# Antibody Fv variants against a bacterial HicA family toxin

How do you bind a surface where acidic and basic side chains sit among hydrophobic ones and exposed loop backbone? Each polar group that becomes buried gives up water and needs a new partner, and a charge that attracts one residue may repel its neighbour. That is the problem at this site on a bacterial HicA family toxin from a type II toxin-antitoxin system.

Target sequence: MSKQVLAALLRIGWSIERKAGGSHKVLSRPDWAKVVFAFHDGEEIGPKMLARIAKRTGLKPEDL

Starting Fv: VH: QVELVQSGAEVKKPGESLKISCKGSGYTSTNFFFGWVRQAPGKGLEWMGIIFLRNSHIRYSPSFQGQVTISADKSISTAYLQWSSLKASDTAMYYCARLNPETNGKYKVYWGQGTLVTVSS VL: DIALTQPASVSGSPGQSITISCTGTSSDIGDYGYFSWYQQHPGKAPKLMIYEVSKRPSGVSNRFSGSKSGNTASLTISGLQAEDEADYYCSSGVASEGTFVFGGGTKLTVL

Co-folded model of the target and the binder:
Amino acid sequence: MSKQVLAALLRIGWSIERKAGGSHKVLSRPDWAKVVFAFHDGEEIGPKMLARIAKRTGLKPEDL
Amino acid sequence: QVELVQSGAEVKKPGESLKISCKGSGYTSTNFFFGWVRQAPGKGLEWMGIIFLRNSHIRYSPSFQGQVTISADKSISTAYLQWSSLKASDTAMYYCARLNPETNGKYKVYWGQGTLVTVSS
Amino acid sequence: DIALTQPASVSGSPGQSITISCTGTSSDIGDYGYFSWYQQHPGKAPKLMIYEVSKRPSGVSNRFSGSKSGNTASLTISGLQAEDEADYYCSSGVASEGTFVFGGGTKLTVL
């Protein structure tokens, strides 16, 4: 669920910099490129999308 | 006004343990990173690792994983860097830094004054 | 290896412009990392000069500017002054590690 992924990102030090209309959020972390998180709260995130998120954010399986 | 004050210089022998500290003041948020940085004499800066103060989430740079312990005490806004057994190659200046990932603003990095650690037989 | 490569030294005369490069050796840095630049005078803690590739913190002279092309960040110092003589380090986040890395540093000499 996207809500769990977002919570994990916040736990590893990502911050919501601004909301970008609708369900879009811009996430920031020091010296890291901004990440757009564009998932509805109840949306399911598949394995391929989760791997892409992990690559951009440093999220690891144990953070979930 | 944010201040970071580090513990004083240390002279140690190989095999001894050590814990140095970095105390922050002038802020109330815990939503930021403390980072530890090593600078060996005449050498460059090296990130050692970071800790997110709010929940003590830690990430180490690969060359320091298993070599040091980073920790924090949120109640006193203090980060720690700790060795169980010092080596001569641990001789360096150690800086702490506060990195603010906060939204709505401005990225700021604050630095402590440094702690010189000398390890010699 | 995840590294940021900088030239060991650069030099310039007062009034000139100089550029210091910083090249990432991995897609973990170049594609997704934001670069920062730090100035360090001897015996002092580093000072943040540029963040998010090109932004200056308050209190940093507009003679300092930053840019990026691909995996290479650049710090440009215009109107070079004697007090600009220092070591300069780039830094970036490392996605696969969840941490940061410094470049090897560049000594700027003002002749």

All structures and effects here come from computational assessment of the interface, not from experiments. Numbering is sequential along each chain rather than by an antibody scheme, and binder residues are labelled VH or VL. Each variant is built on and compared with the working design, the best one up to that point.

## VL T99Y

VL T99Y is predicted to bind better and becomes the working design. This CDR-L3 position only grazes target W32 with either side chain. The gains appear nearby: the VL A95 backbone now hydrogen bonds to target W32, and VL S96 settles against target K55 with a backbone-to-backbone hydrogen bond. Tyrosine may therefore help indirectly, by supporting the shape of the loop.

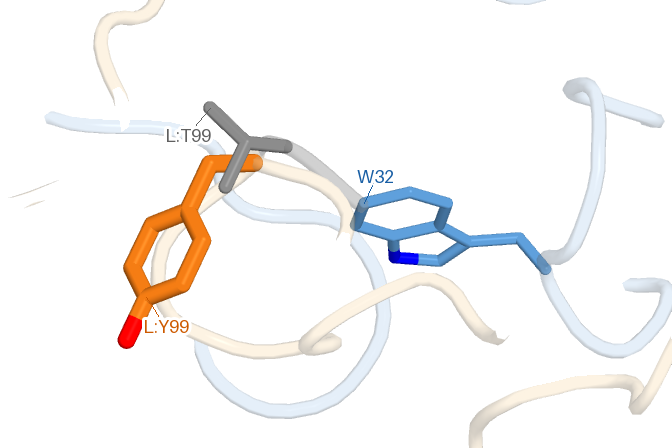
VL T99Y beside target W32, with the old side chain in gray, the new one in orange and the target in blue. In every panel, a dashed line is a polar contact in that particular model; some don't hold up in repeat predictions, and the text doesn't count them.

## VH F52E/VL Y34N

The pair VH F52E/VL Y34N comes out behind in the prediction. In CDR-H2, VH F52 lies against target G13, whereas glutamate only skims target R11 and G13. In CDR-L1, VL N34 keeps the backbone bond with target D31 and adds a bond to the W32 backbone, but loses target A33 and K34. Removing a flat ring from over a glycine is a plausible cost, although the two mutations cannot be separated.

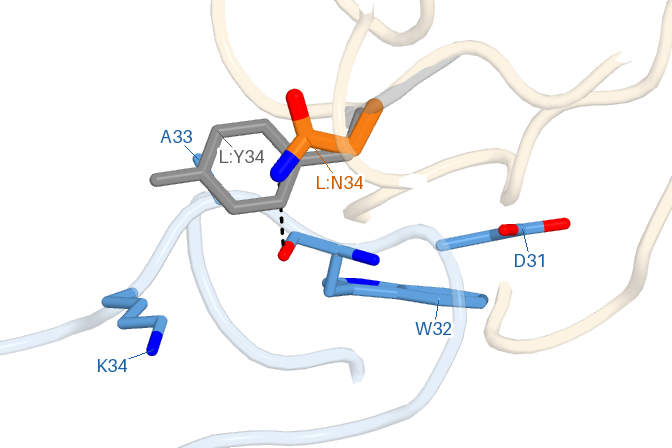
VL Y34N with target D31, W32, A33 and K34.

## VH E102V

With VH E102V, the Fv is predicted to bind better, and the mutation is carried forward. The CDR-H3 glutamate forms a salt bridge with target K34 but also sits near the negative charge of target E17. Valine gives up the bridge and rests against E17. Relieving the repulsion and adding nonpolar contact apparently outweigh the lost ion pair, even though VL E52 now lies near that same acid.

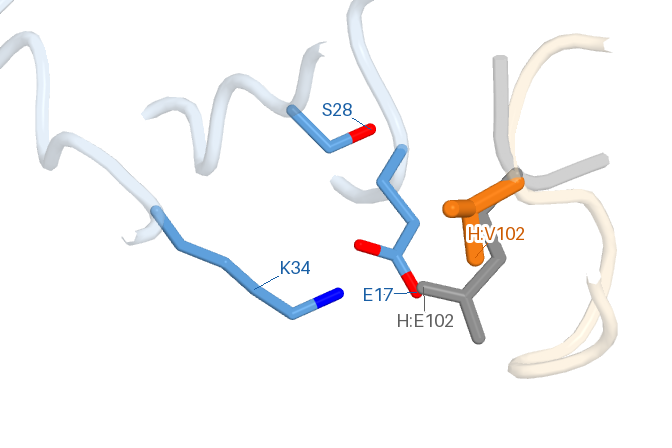
VH E102V among target E17, S28 and K34.

## VL A95G

VL A95G falls far behind in the prediction. The alanine in CDR-L3 uses its backbone to hydrogen bond with target W32 and G58, while glycine retains only a faint contact with W32. The bonds from VL S91 to target D31 and from VL G98 to target R29 also disappear. Glycine has the same backbone bonding groups, so its extra flexibility is the likely problem.

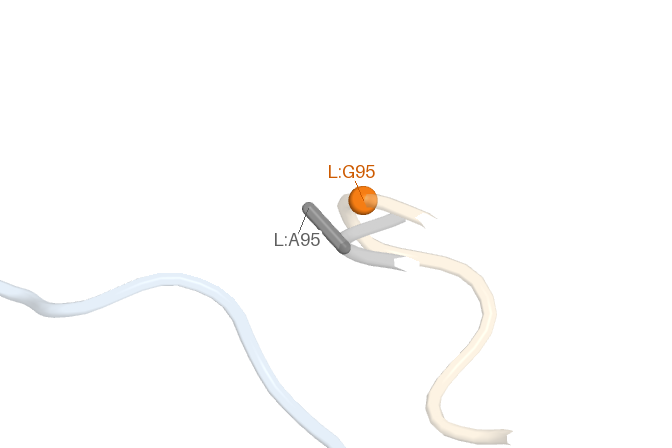
VL A95G, with the old binder laid onto the new pose and no target residue close enough to draw.

## VL G98N

Predicted binding is far worse for VL G98N. The CDR-L3 glycine makes a backbone hydrogen bond to target R29, but the variant cannot be placed reliably on the target, so its contacts are unknown. A side chain here may crowd the interface or resist a backbone conformation that glycine adopts easily.

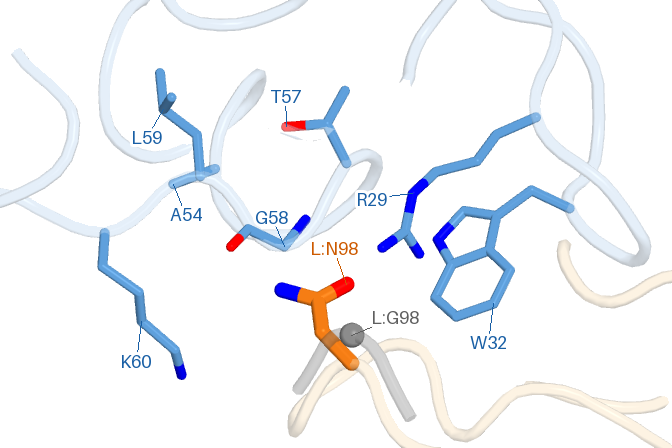
VL G98N laid onto the earlier design's pose, near target R29, W32, G58 and K60.

## VL S96F

VL S96F is predicted to bind much worse. Phenylalanine at this CDR-L3 position still touches target K55 and keeps the backbone bond to target K60, but the backbone-to-backbone bond with K55 is gone. The bulky ring may push the loop out of register. VL E52 is no longer close to target E17, which evidently does not compensate.

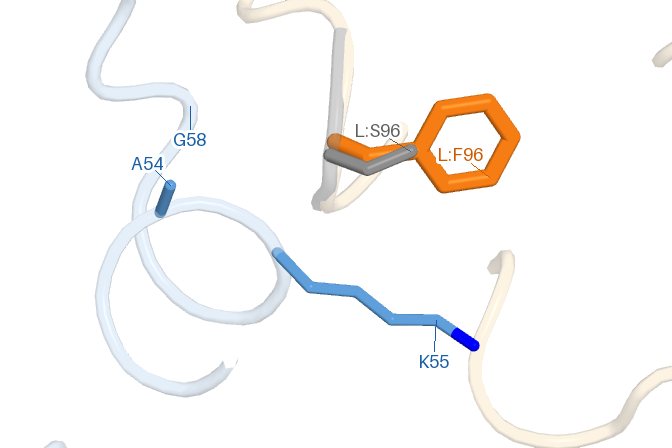
VL S96F beside target A54, K55 and G58.

## VL G98D

The prediction puts VL G98D behind the working design. Aspartate trades the backbone bond to target R29 for a salt bridge, and VH F52 gains contact with target R11. However, VL A95 loses its bond to target W32, and VL S96 loses both its packing against target K55 and its bond to K60. As with asparagine, a side chain seems to disturb the loop, even when its charge is complementary.

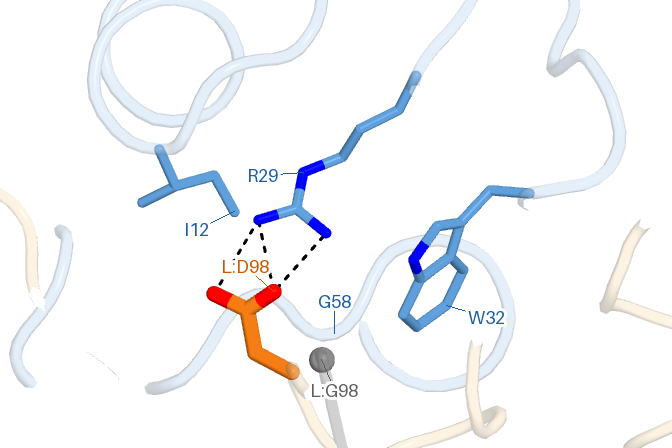
VL G98D with target I12, R29, W32 and G58.

## VL Y99M

VL Y99M comes out far behind in the prediction, with no dependable bound arrangement. The tyrosine has only marginal contact with target W32, so direct contacts do not explain a loss this large. Taken with VL T99Y, it suggests that the rigid ring supports CDR-L3 in a way that threonine and flexible methionine do not.

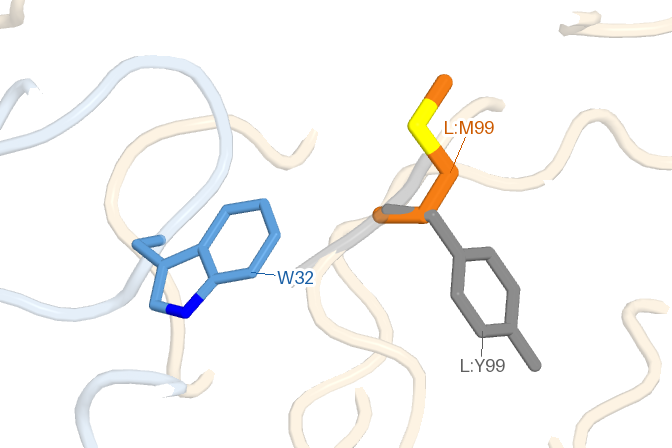
VL Y99M superimposed on the earlier design's pose, with target W32.

## VL E97P

The VL E97P variant is predicted to bind far worse. This CDR-L3 glutamate forms a salt bridge with target K60, and the proline version yields no trustworthy complex. Proline removes the charge and the backbone NH while restricting the loop's geometry, and any of these could contribute.

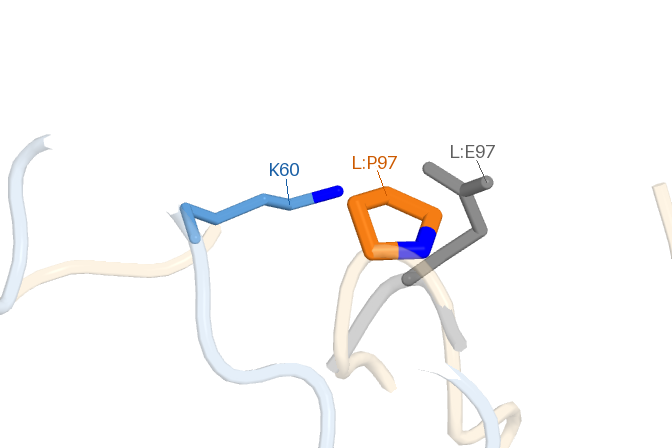
VL E97P laid onto the earlier design's pose, beside target K60.

## VL Y34F/VL S92R

Together, VL Y34F/VL S92R are predicted to bind worse. VL F34 keeps most of the tyrosine's contacts but loses target K34. In CDR-L3, VL S92 lightly touches target D31, while arginine finds no stable partner, and neighbouring VL S91 loses its bond to D31. Added contact between VL A95 and target W32 and less like-charge proximity at CDR-L2 do not rescue the pair. Neither mutation is isolated, but a positive charge near an acid clearly does not guarantee a salt bridge.

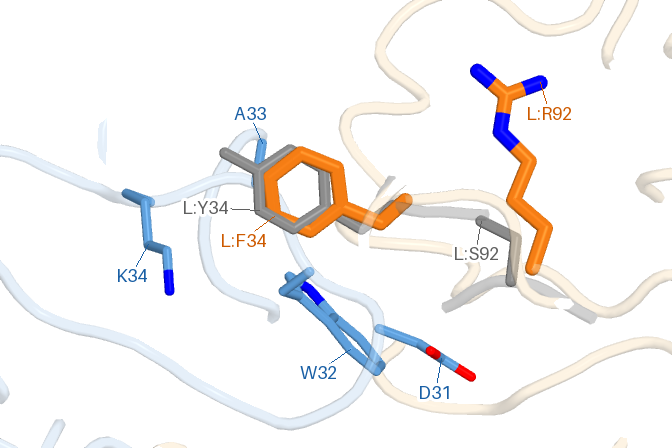
VL Y34F/VL S92R with target D31, W32, A33 and K34.

## VL S91N

VL S91N ends up far behind in the prediction. The CDR-L3 serine hydrogen bonds to target D31, and with asparagine no convincing binding mode emerges. An amide can also donate hydrogen bonds, but it is larger and reaches farther than serine's hydroxyl, so it may not fit around the aspartate.

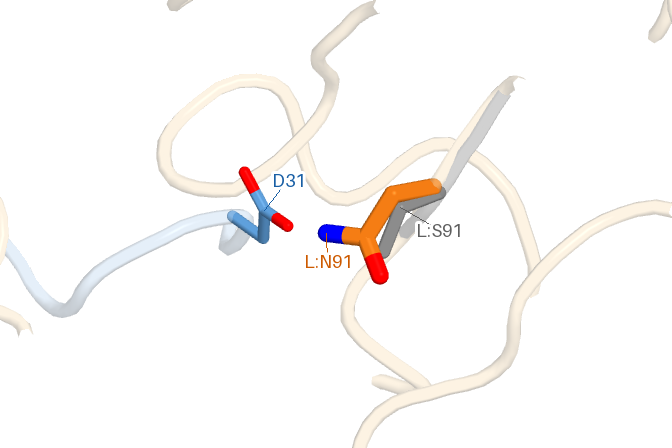
VL S91N overlaid on the earlier design's pose, next to target D31.

## VL S36N

For VL S36N, predicted binding is much worse. This serine bonds to target D31 from CDR-L1, and the variant's position on the target is too uncertain to assign contacts. The matching results at VL S36 and VL S91 suggest a snug polar pocket in which donor size and direction matter.

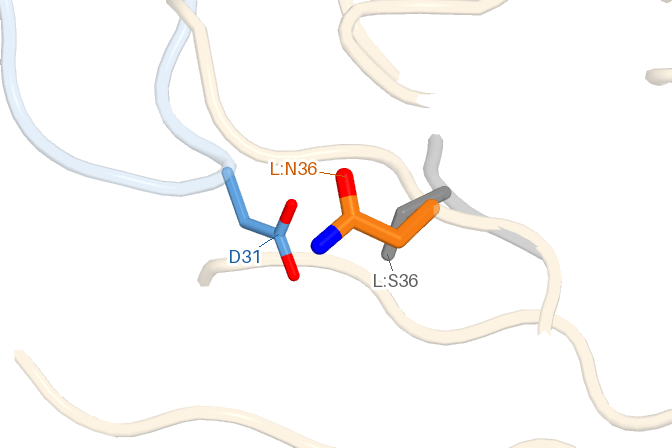
VL S36N and target D31, shown in the earlier design's pose.

## VH P101T/VL V94A

VH P101T/VL V94A comes out behind in the prediction. Threonine in CDR-H3 makes fuller contact with target S15 than proline does, and VH F52 gains target R11. In CDR-L3, valine and alanine both just brush target W32, but the salt bridge from VL E97 to target K60 is lost. Either mutation could remove internal support from its loop, and this pair does not show which is responsible.

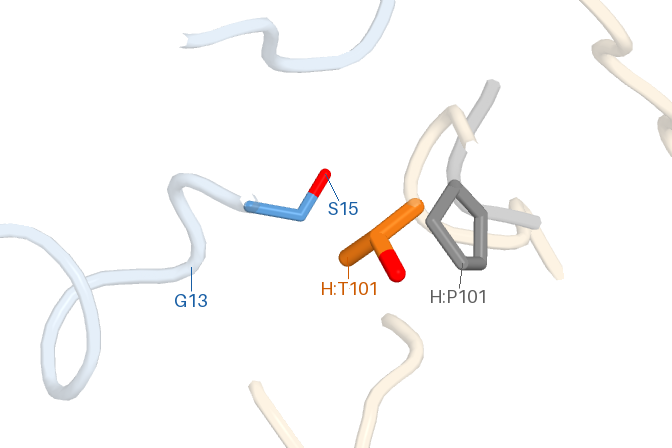
VH P101T near target G13 and S15.

## VL G93M

VL G93M is predicted to bind far worse. The CDR-L3 glycine pairs backbone to backbone with target D31, whereas the methionine variant has no reliable placement. Such a close approach between main chains probably leaves too little room for a long side chain.

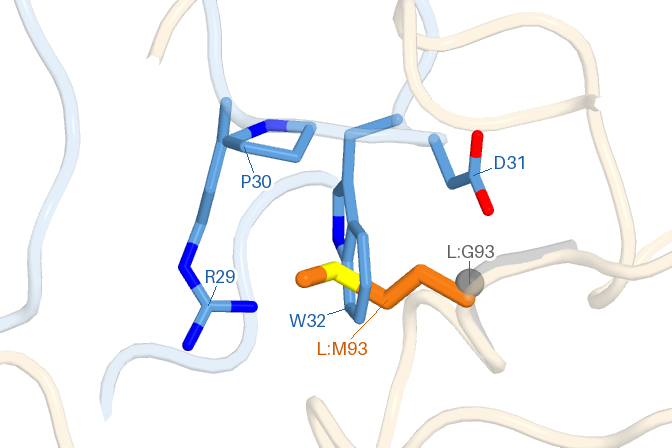
VL G93M laid onto the earlier design's pose, with target R29, P30, D31 and W32.

## VH N55S/VL Y34G

The pair VH N55S/VL Y34G comes out ahead in the prediction, and both mutations join the working design. In CDR-H2, serine preserves asparagine's hydrogen bond to the target R11 backbone and also nestles against that residue. VL G34 gives up the ring's contacts with target D31 through K34 but keeps the backbone bond with D31. Credit cannot be divided between them, although the tyrosine ring is evidently dispensable in this combination.

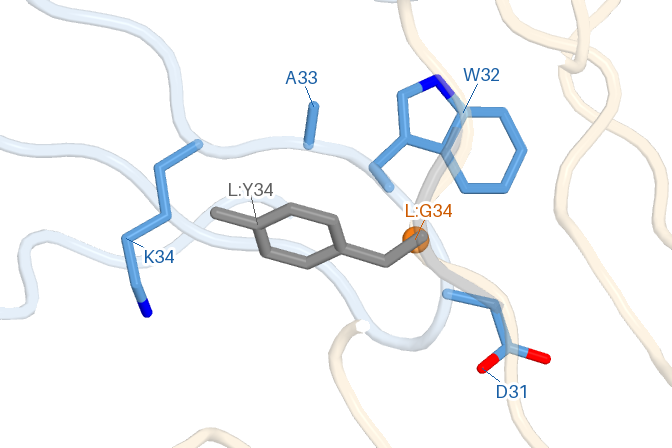
VL Y34G alongside target D31, W32, A33 and K34.

## VL F100L

VL F100L is about level in the prediction, so the working design keeps phenylalanine. The CDR-L3 ring lies against target P30 and W32, while leucine contacts target D31 and W32, and VL S96 loses its bond to target K60. Hydrophobic bulk may matter more here than aromaticity.

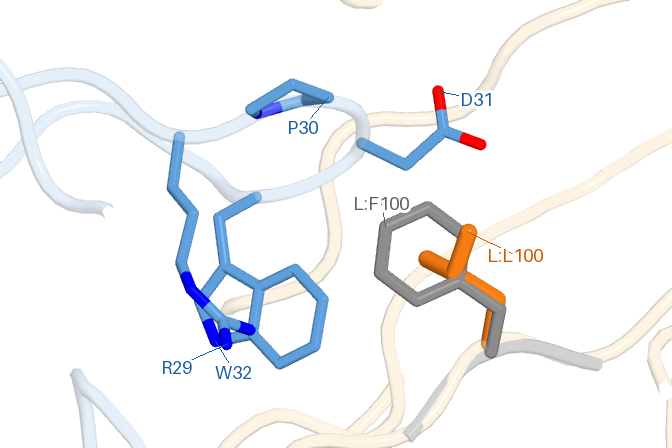
VL F100L with target R29, P30, D31 and W32.

## VL G93S

With VL G93S, the Fv is predicted to bind worse. Serine keeps the backbone pairing with target D31, adds a bond to that backbone and touches target W32. Along the loop, however, VL A95 loses its bond to target W32 and its contact with R56, and VL G98 loses its bond to target R29. Even a small side chain seems to displace CDR-L3, though at less cost than methionine.

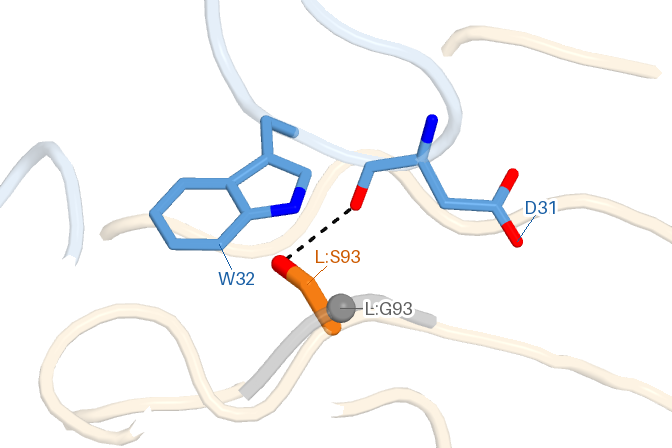
VL G93S beside target D31 and W32.

## VH S55I

VH S55I trails the working design in the prediction. Isoleucine still lies against target R11 but cannot make serine's hydrogen bond to its backbone. Asparagine also makes that bond, which suggests that this CDR-H2 position suits a small polar side chain.

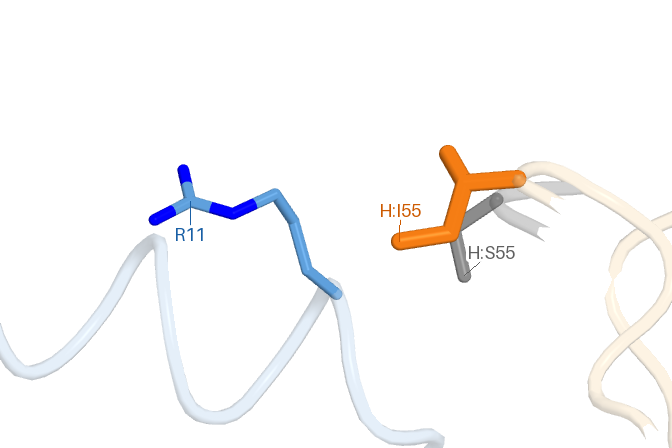
VH S55I next to target R11.

## The resulting design

The best design overall carries VH N55S/E102V and VL Y34G/T99Y. It is predicted to bind far better than the start, and its interface is modelled with confidence.

Final Fv: VH: QVELVQSGAEVKKPGESLKISCKGSGYTSTNFFFGWVRQAPGKGLEWMGIIFLRSSHIRYSPSFQGQVTISADKSISTAYLQWSSLKASDTAMYYCARLNPVTNGKYKVYWGQGTLVTVSS VL: DIALTQPASVSGSPGQSITISCTGTSSDIGDYGGFSWYQQHPGKAPKLMIYEVSKRPSGVSNRFSGSKSGNTASLTISGLQAEDEADYYCSSGVASEGYFVFGGGTKLTVL

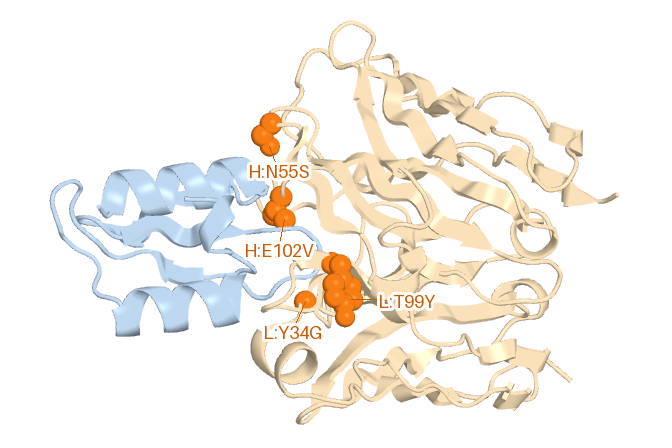
The whole final complex, with the target in pale blue, the binder in pale orange and side chains that differ from the start as orange spheres.

## What this target wants from a binder

The predictions favor a close fit around the target loop from R29 to K34, centred on D31. That aspartate takes hydrogen bonds from the small hydroxyl side chains of VL S36 and VL S91, while its backbone pairs with VL G34 and VL G93. Asparagine is a poor substitute for either serine.

CDR-L3 works largely through its backbone, so its shape appears critical. The predictions favor glycine at VL 93 and 98, alanine at VL 95, serine at VL 96 and tyrosine at VL 99, with VL E97 facing target K60. VL 100 accepts either phenylalanine or leucine against target W32.

On the VH side, they favor neutral valine over glutamate at VH 102, beside target E17, and a small hydrogen-bonding residue at VH 55 for the target R11 backbone. VH F33, L99 and Y107 surround target P30, and VH R59 pairs with target D63, although no variant tests these positions.

The changes to avoid are added bulk at the small CDR-L3 residues, glycine at VL 95, proline at VL 97 and methionine at VL 99. In these predictions, a new salt bridge or hydrogen bond from CDR-L3 does not pay when it costs backbone bonds elsewhere in the loop.